The target is an Actinomycetes mRNA interferase of the RelE/StbE family, possibly one domain of it: MKYSFRFTSAAQRQLRSIERATAMRILAALTELGDDPYREDADVKKLSGPSGLYRLRVGNYRVAYQVLDGELLILVVRVGNRREVHRRISSAGAAGPPVR

The starting minibinder has 94 residues: SELEELLEVLKELAKAKEPALKAALVNLIISKGLDEPNEDGELEIAFQKGENYLFIWVDKDGNVVASAQDGKNPPKDESDVENAVKLIEEFAAL

In silico complex, binder last:
């Protein structure tokens, strides 16, 4: 692995809140980035804007990171699910444990 | 700036009621070159000022989520377009 990786405090908290098997898949995917953080594939996208941040897709999760070439470091700044904030609806079939 | 151009479109998106208009405004973000959609048609845009980060997600239906992060405080998230616009304006003023 040519690049090491680190997490900001916010990204660490986000990763700890994720189901363990999924978190391990995210970590495995980040380890693969360490060999070539600029690889061309469907899961890596340079985010728009002047930030220079990249996004790695792992299932429904998105990992935002910076590549610090001078330090050979991938700095993970965010780990999030694309629907995490938006999902507040009751499931039709599972709704209403409380009886009226 | 790219942030100001995005903000202009998001303000119009907040006013839009018809699905076709919402879709057209999402496509306007793309045609302005502000982002390219992912496999699900979603836009993912990030800005940075020092240690302050702003993340913006727009899905193909025109739903918007914004998240502002600094080095000190818990992240501030807004999933309502009007409140997301306000959050983005606060970031722009940094």
């Amino acid at each position: 692995m040519k690049y090491s990786f680190r997490f900001t405090s916010a990204a660490q908290r986000q990763l700890r809140s994720i189901e363990r098997a999924t978190a391990m898949r995210i970590l495995a995917a980040l380890t693969e980035l360490g060999d070539d953080p600029y690889r061309e594939d469907a899961d890596v996208k340079k985010l728009s804007g002047p930030s220079g941040l990249y996004r790695l897709r792992v299932g429904n999760y998105r990992v935002a990171y910076q590549v610090l070439d001078g330090e050979l470091l991938i700095l993970v700044v965010r780990v999030g699910n694309r629907r995490e904030v938006h999902r507040r609806i009751s499931s039709a079939g599972a709704a209403g444990p409380p009886v009226r | 700036s790219e942030l100001e151009e995005l903000l202009e479109v998001l303000k119009e998106l907040a006013k839009a009621k018809e699905p076709a208009l919402k879709a057209a405004l999402v496509n306007l973000i793309i045609s302005k070159g502000l982002d390219e959609p992912n496999e699900d048609g979603e836009l993912e845009i990030a800005f940075q000022k020092g240690e302050n980060y702003l993340f913006i997600w727009v899905d193909k239906d025109g739903n918007v989520v914004a998240s502002a992060q600094d080095g000190k405080n818990p992240p501030k998230d807004e999933s309502d377009v009007e409140n997301a616009v306000k959050l983005i304006e606060e970031f722009a003023a940094l």

The site centers on the target's sheet, where basic K45, R55, R57 and R78 accompany nonpolar A64 and V77. It also takes in the target's L47 to L53 loop, the helical stretch from S9 to Q14, and the C-terminal tail. All structures and binding outcomes here come from computation, not experiment. Each step is compared with the parent sequence, meaning the best design so far.

Step 1 pairs G71D with S79Y, and once both are in the sequence, predicted affinity is higher. Both sit in binder loops. G71 has no steady contact, whereas D71 hydrogen-bonds to the backbone of target S9 and A10, rests against S9, and bonds to target R13 through its own backbone. S79 only grazes target V85, while the larger Y79 lies against target R88. Binder Y53 loses its hydrogen bond to target Q66. Either mutation could account for the gain, and both are carried forward.

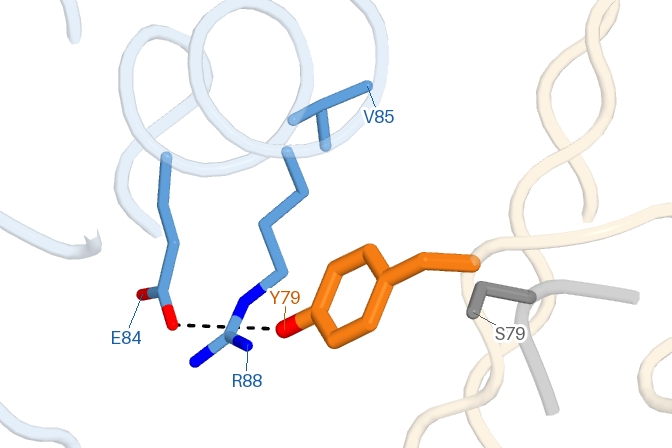
S79Y is shown with target E84, V85 and R88, with the old side chain gray, the new one orange and target residues blue. Only one of the repeated predictions is pictured each time, with dashes for its possible hydrogen bonds; some don't hold up in repeat predictions, and the text doesn't count them.

Step 2 is Q48K, which leaves the predicted association about the same as the parent's. In the binder's first strand, lysine keeps glutamine's contact with target S51 but drops its hydrogen bond to target Q66, suggesting that this bond contributes little. The parent keeps Q48.

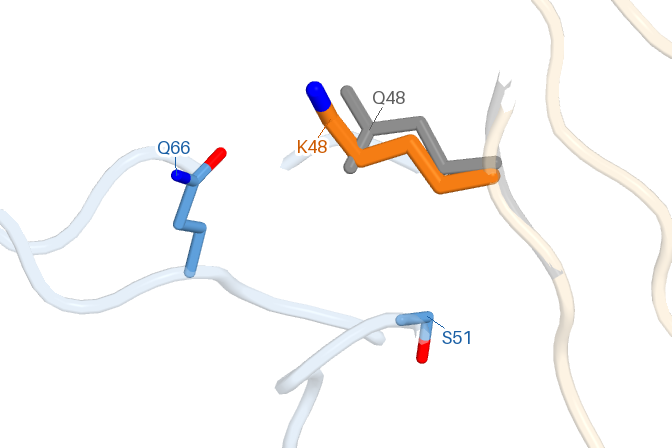
Q48K is shown with target S51 and Q66.

Step 3 combines E36D and A46I, and this binder should bind far less avidly than the parent. In the parent, the backbone of loop residue E36 bonds to target K45. First-strand A46 nestles against target L47 and uses its backbone to bond with target S48 and S51. The variant cannot be placed reliably. A branched isoleucine may crowd the backbone pairing, but its effect cannot be separated from that of E36D. Neither is kept.

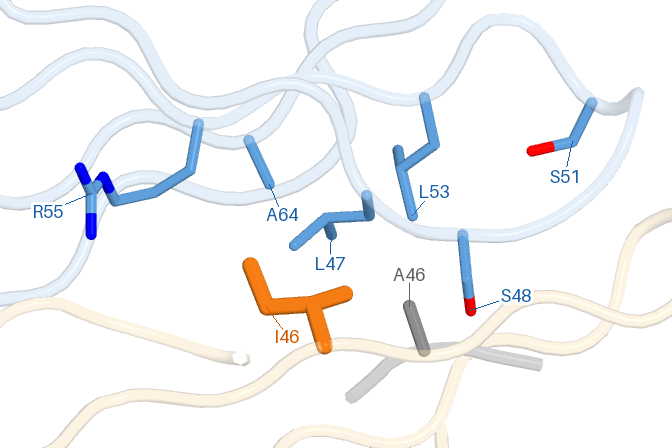
A46I is shown with target L47, S48, S51 and L53.

Step 4 brings E36K and V65S, and the prediction places the pair above the parent. K36 retains the bond to target K45, which needs only backbone atoms. In the binder's third strand, valine's nonpolar contact with target V85 gives way to a serine hydrogen bond with target R100. Elsewhere, binder L34 loses its backbone bond to target S48, and binder D35 and D40 lose salt bridges to target K45 and R57, respectively. The new bond may help, though neither mutation is tested alone. Both join the parent sequence.

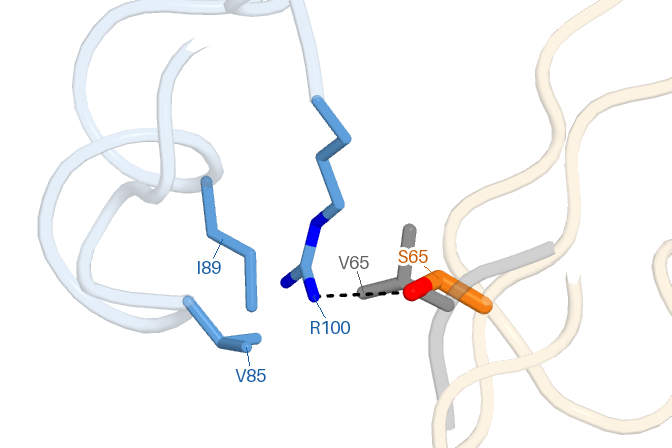
V65S is shown with target V85, I89 and R100.

Step 5 introduces Q48R and Y79K, and with these in place, affinity is expected to be lower. R48 makes fuller contact with target S51. The parent's Y79 lies against target R88 and bonds to the backbone of target P98, whereas K79 only leans on target P97. Packing also lapses between binder E44 and target L47, and between binder W57 and target R100. Losing the tyrosine is a plausible cause, and both mutations are dropped.

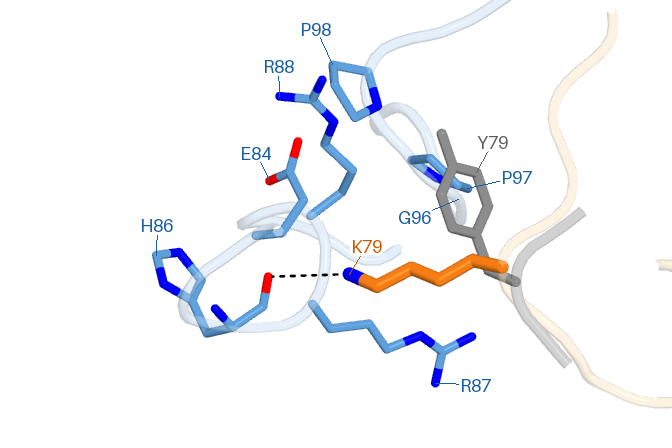
Y79K is shown with target residues including R88, P97 and P98.

Step 6, E44T, greatly weakens the modelled association relative to the parent. First-strand E44 forms salt bridges with target K45 and R55, touches target L47, and pairs backbone to backbone with target S48. Short, neutral threonine preserves only the L47 contact, and binder D71 also loses part of its hold on the target helix. A long acidic side chain seems suited to this basic patch, and E44 stays.

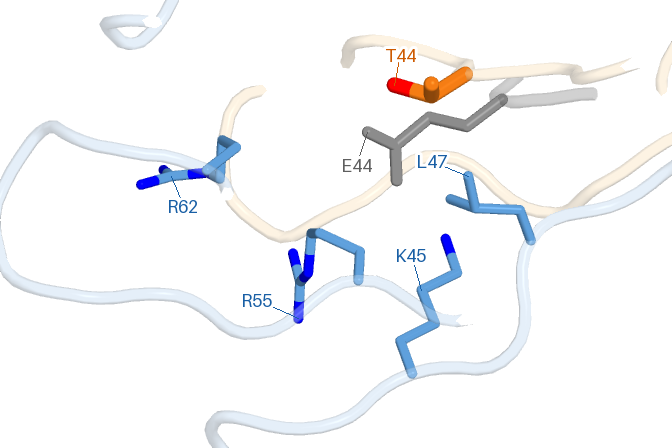
E44T is shown with target K45, L47, R55 and R62.

Step 7 makes E39D, and the binder should bind about as avidly as the parent. The shorter loop acid keeps the salt bridge to target R57 and loses the one to target R55. Binder L34 and D35 regain their links to target S48 and K45, which may compensate. The parent is unchanged.

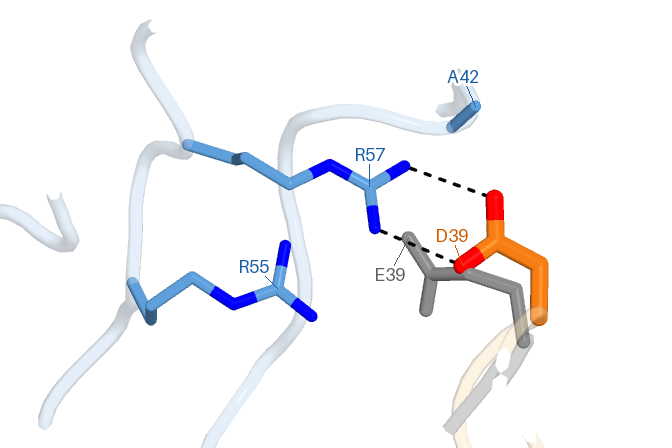
E39D is shown with target A42, R55 and R57.

Step 8 joins I45F with Y79K, and the calculation puts the variant below the parent. First-strand F45 rests on target S48 just as isoleucine does, so the ring finds no new partner. K79 gives up tyrosine's contacts with target R88 and P98 and merely brushes target V85. The binder also shifts, bringing its L3 against target P50. Y79K again accompanies a decline, though again with a second mutation. Neither is retained.

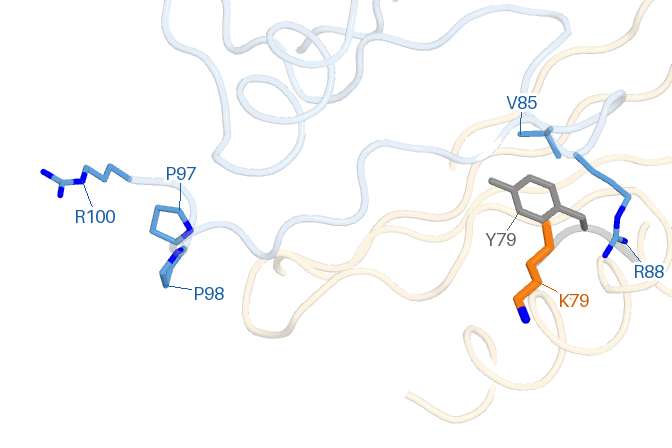
Y79K is shown with target V85, R88, P97, P98 and R100.

Step 9 is Q69D, and once it is in the sequence, predicted affinity is much lower. Third-strand Q69 hydrogen-bonds to target Q14, R78 and the V77 backbone, and also lies along R78. Aspartate only skims Q14 and V77. An acid near an arginine might look attractive, but this one is shorter than glutamine and lacks its hydrogen-bond donor, which probably undoes the network. Q69 stays.

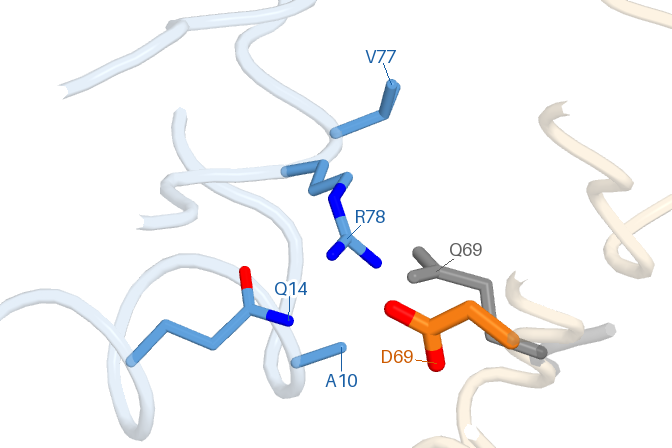
Q69D is shown with target A10, Q14, V77 and R78.

Step 10 combines E44M and F47M, which are predicted to weaken the association sharply relative to the parent. These first-strand mutations remove the charge that pairs with target K45 and R55 and the ring that sits on target P50. No dependable model of the complex emerges, so there are no new contacts to interpret. Both are discarded.

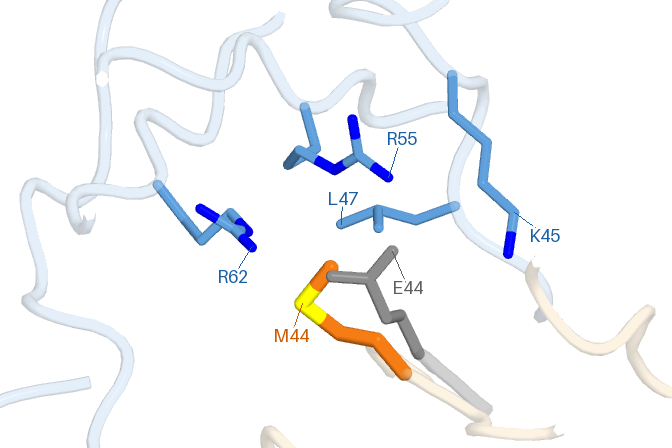
E44M is shown with target K45, L47, R55 and R62, with the variant overlaid on the parent's pose.

Step 11 pairs A46Q with Q69N, giving a binder that should bind much less avidly than the parent. Q46 keeps its contacts with target L47 and S48, bonds to target S51 and reaches target L53, although binder E44 loses its backbone pairing with S48. N69 trades the whole glutamine network for a contact with target A10. Together with step 9, this suggests that length matters at position 69, but A46Q may share the blame. Neither carries forward.

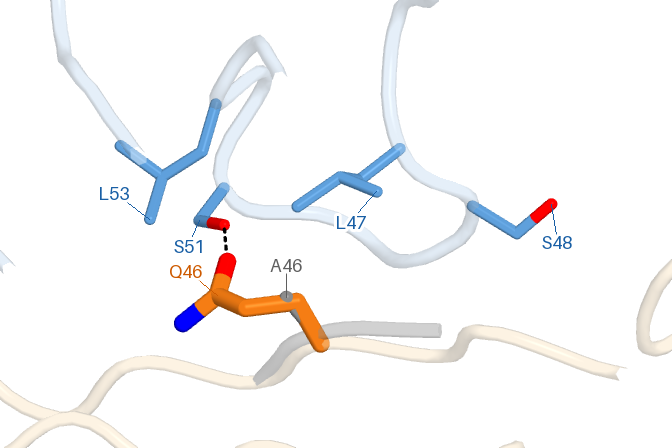
A46Q is shown with target L47, S48, S51 and L53.

Step 12 tries E44M alone, and the prediction places it far below the parent. Methionine still touches target L47 but loses both salt bridges and the backbone bond to target S48. Length without charge appears insufficient, and this mutation could explain step 10 without any contribution from F47M. The parent keeps E44.

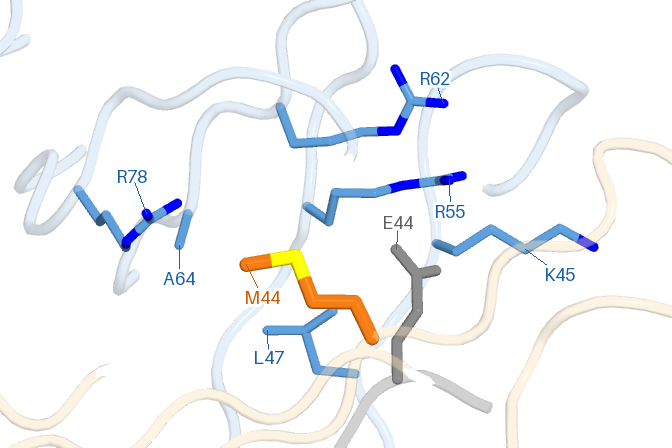
E44M is shown with target K45, L47, R55, R62, A64 and R78.

Step 13 introduces D71I and Y79Q, and with both present, computed affinity is lower. I71 touches target T8 and bonds to target S9 and A10 through its backbone, but the bond to target R13 is gone. Q79 hardly reaches target P98 and R100, and binder E44 loses its contacts with target L47 and S48. Aspartate generally suits the exposed amides at the start of a helix, and tyrosine offers more packing surface than glutamine, so either mutation may hurt. Both are dropped.

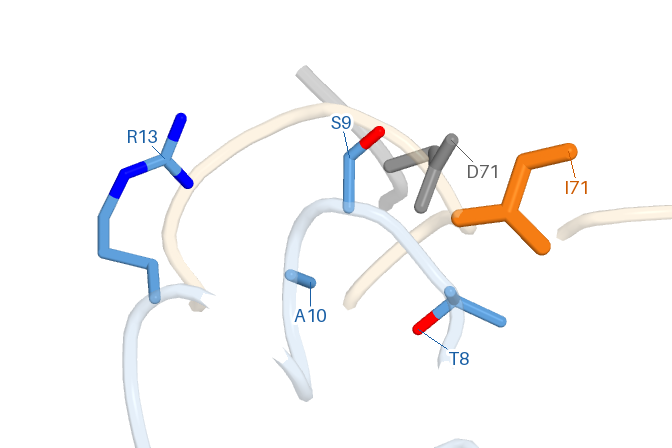
D71I is shown with target T8, S9, A10 and R13.

Step 14 makes I45V and A46R, which greatly weaken the predicted association relative to the parent. Binder I45 and A46 normally lie against target S48 and L47, and the variant has no trustworthy placement. Arginine may be too bulky where the backbones meet. That would fit the other enlargements of A46, though each comes with a second mutation. The parent stands.

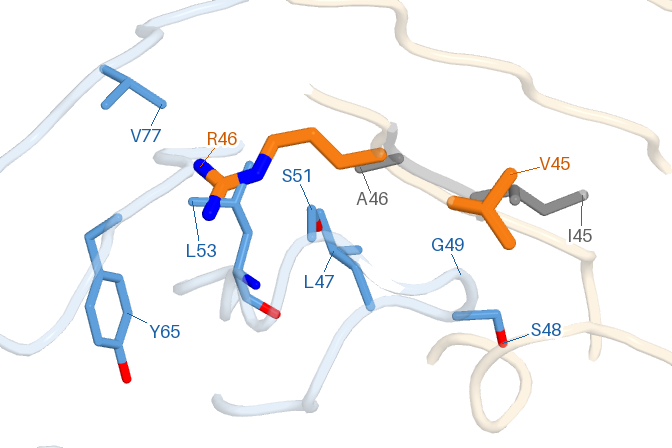
A46R and I45V are shown with target L47, S48, G49, S51 and L53, with the variant overlaid on the parent's pose.

Step 15 is E44D, and this binder should bind less avidly than the parent. Aspartate keeps the contact with target L47 and the backbone bond to target S48, but apparently cannot reach target K45 and R55. The surviving backbone bond and negative charge may explain why the penalty is milder than with threonine or methionine. E44 is retained.

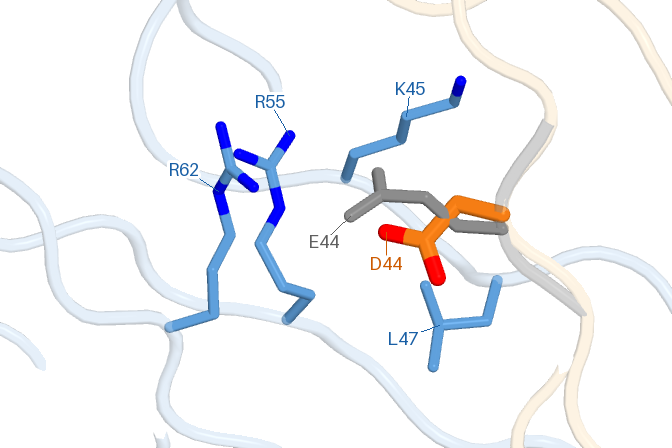
E44D is shown with target K45, L47, R55 and R62.

Step 16 is D35A, and the calculation places it far above the parent. Loop residue D35 touches and hydrogen-bonds to target S48, while alanine scarcely meets it, so these contacts do not explain the gain. Removing the acid may let the binder loop settle differently, since the K36 backbone now bonds to target S48. The mutation is kept.

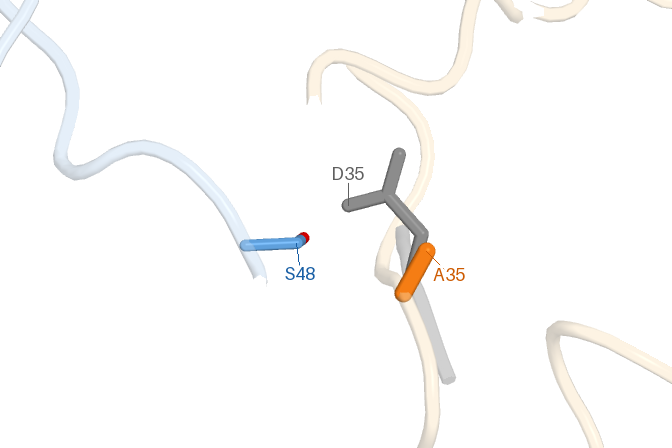
D35A is shown with target S48.

The best design overall carries D35A, E36K, V65S, G71D and S79Y, and is predicted to bind far better than the start: SELEELLEVLKELAKAKEPALKAALVNLIISKGLAKPNEDGELEIAFQKGENYLFIWVDKDGNVSASAQDDKNPPKDEYDVENAVKLIEEFAAL

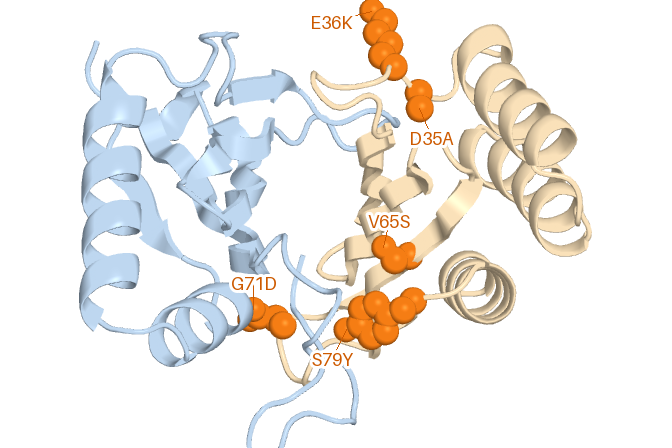
The final complex is shown with the target pale blue, the binder pale orange and side chains that differ from the start as orange spheres.

For this target, the predictions favor a binder strand that pairs with the backbone of target S48, backed by polar side chains of sufficient reach. The clearest cases are glutamate at binder position 44, reaching target R55, and glutamine at 69, linking target Q14, V77 and R78. Alanine is strongly favored over aspartate at binder position 35. Binder F47, Y53 and F55 cover target P50, L47, L53, A64 and V77 in the model, though no step isolates their contributions.

Paired mutations give more tentative support to a small residue at binder position 46, aspartate at 71 against the target helix, tyrosine at 79 against the target tail, and K36 together with S65. Lysine at 48 and aspartate at 39 are tolerated without predicted benefit. The predictions argue against shortening or neutralizing E44 and shortening Q69, and less firmly against enlarging A46 or replacing Y79 with a flexible polar side chain.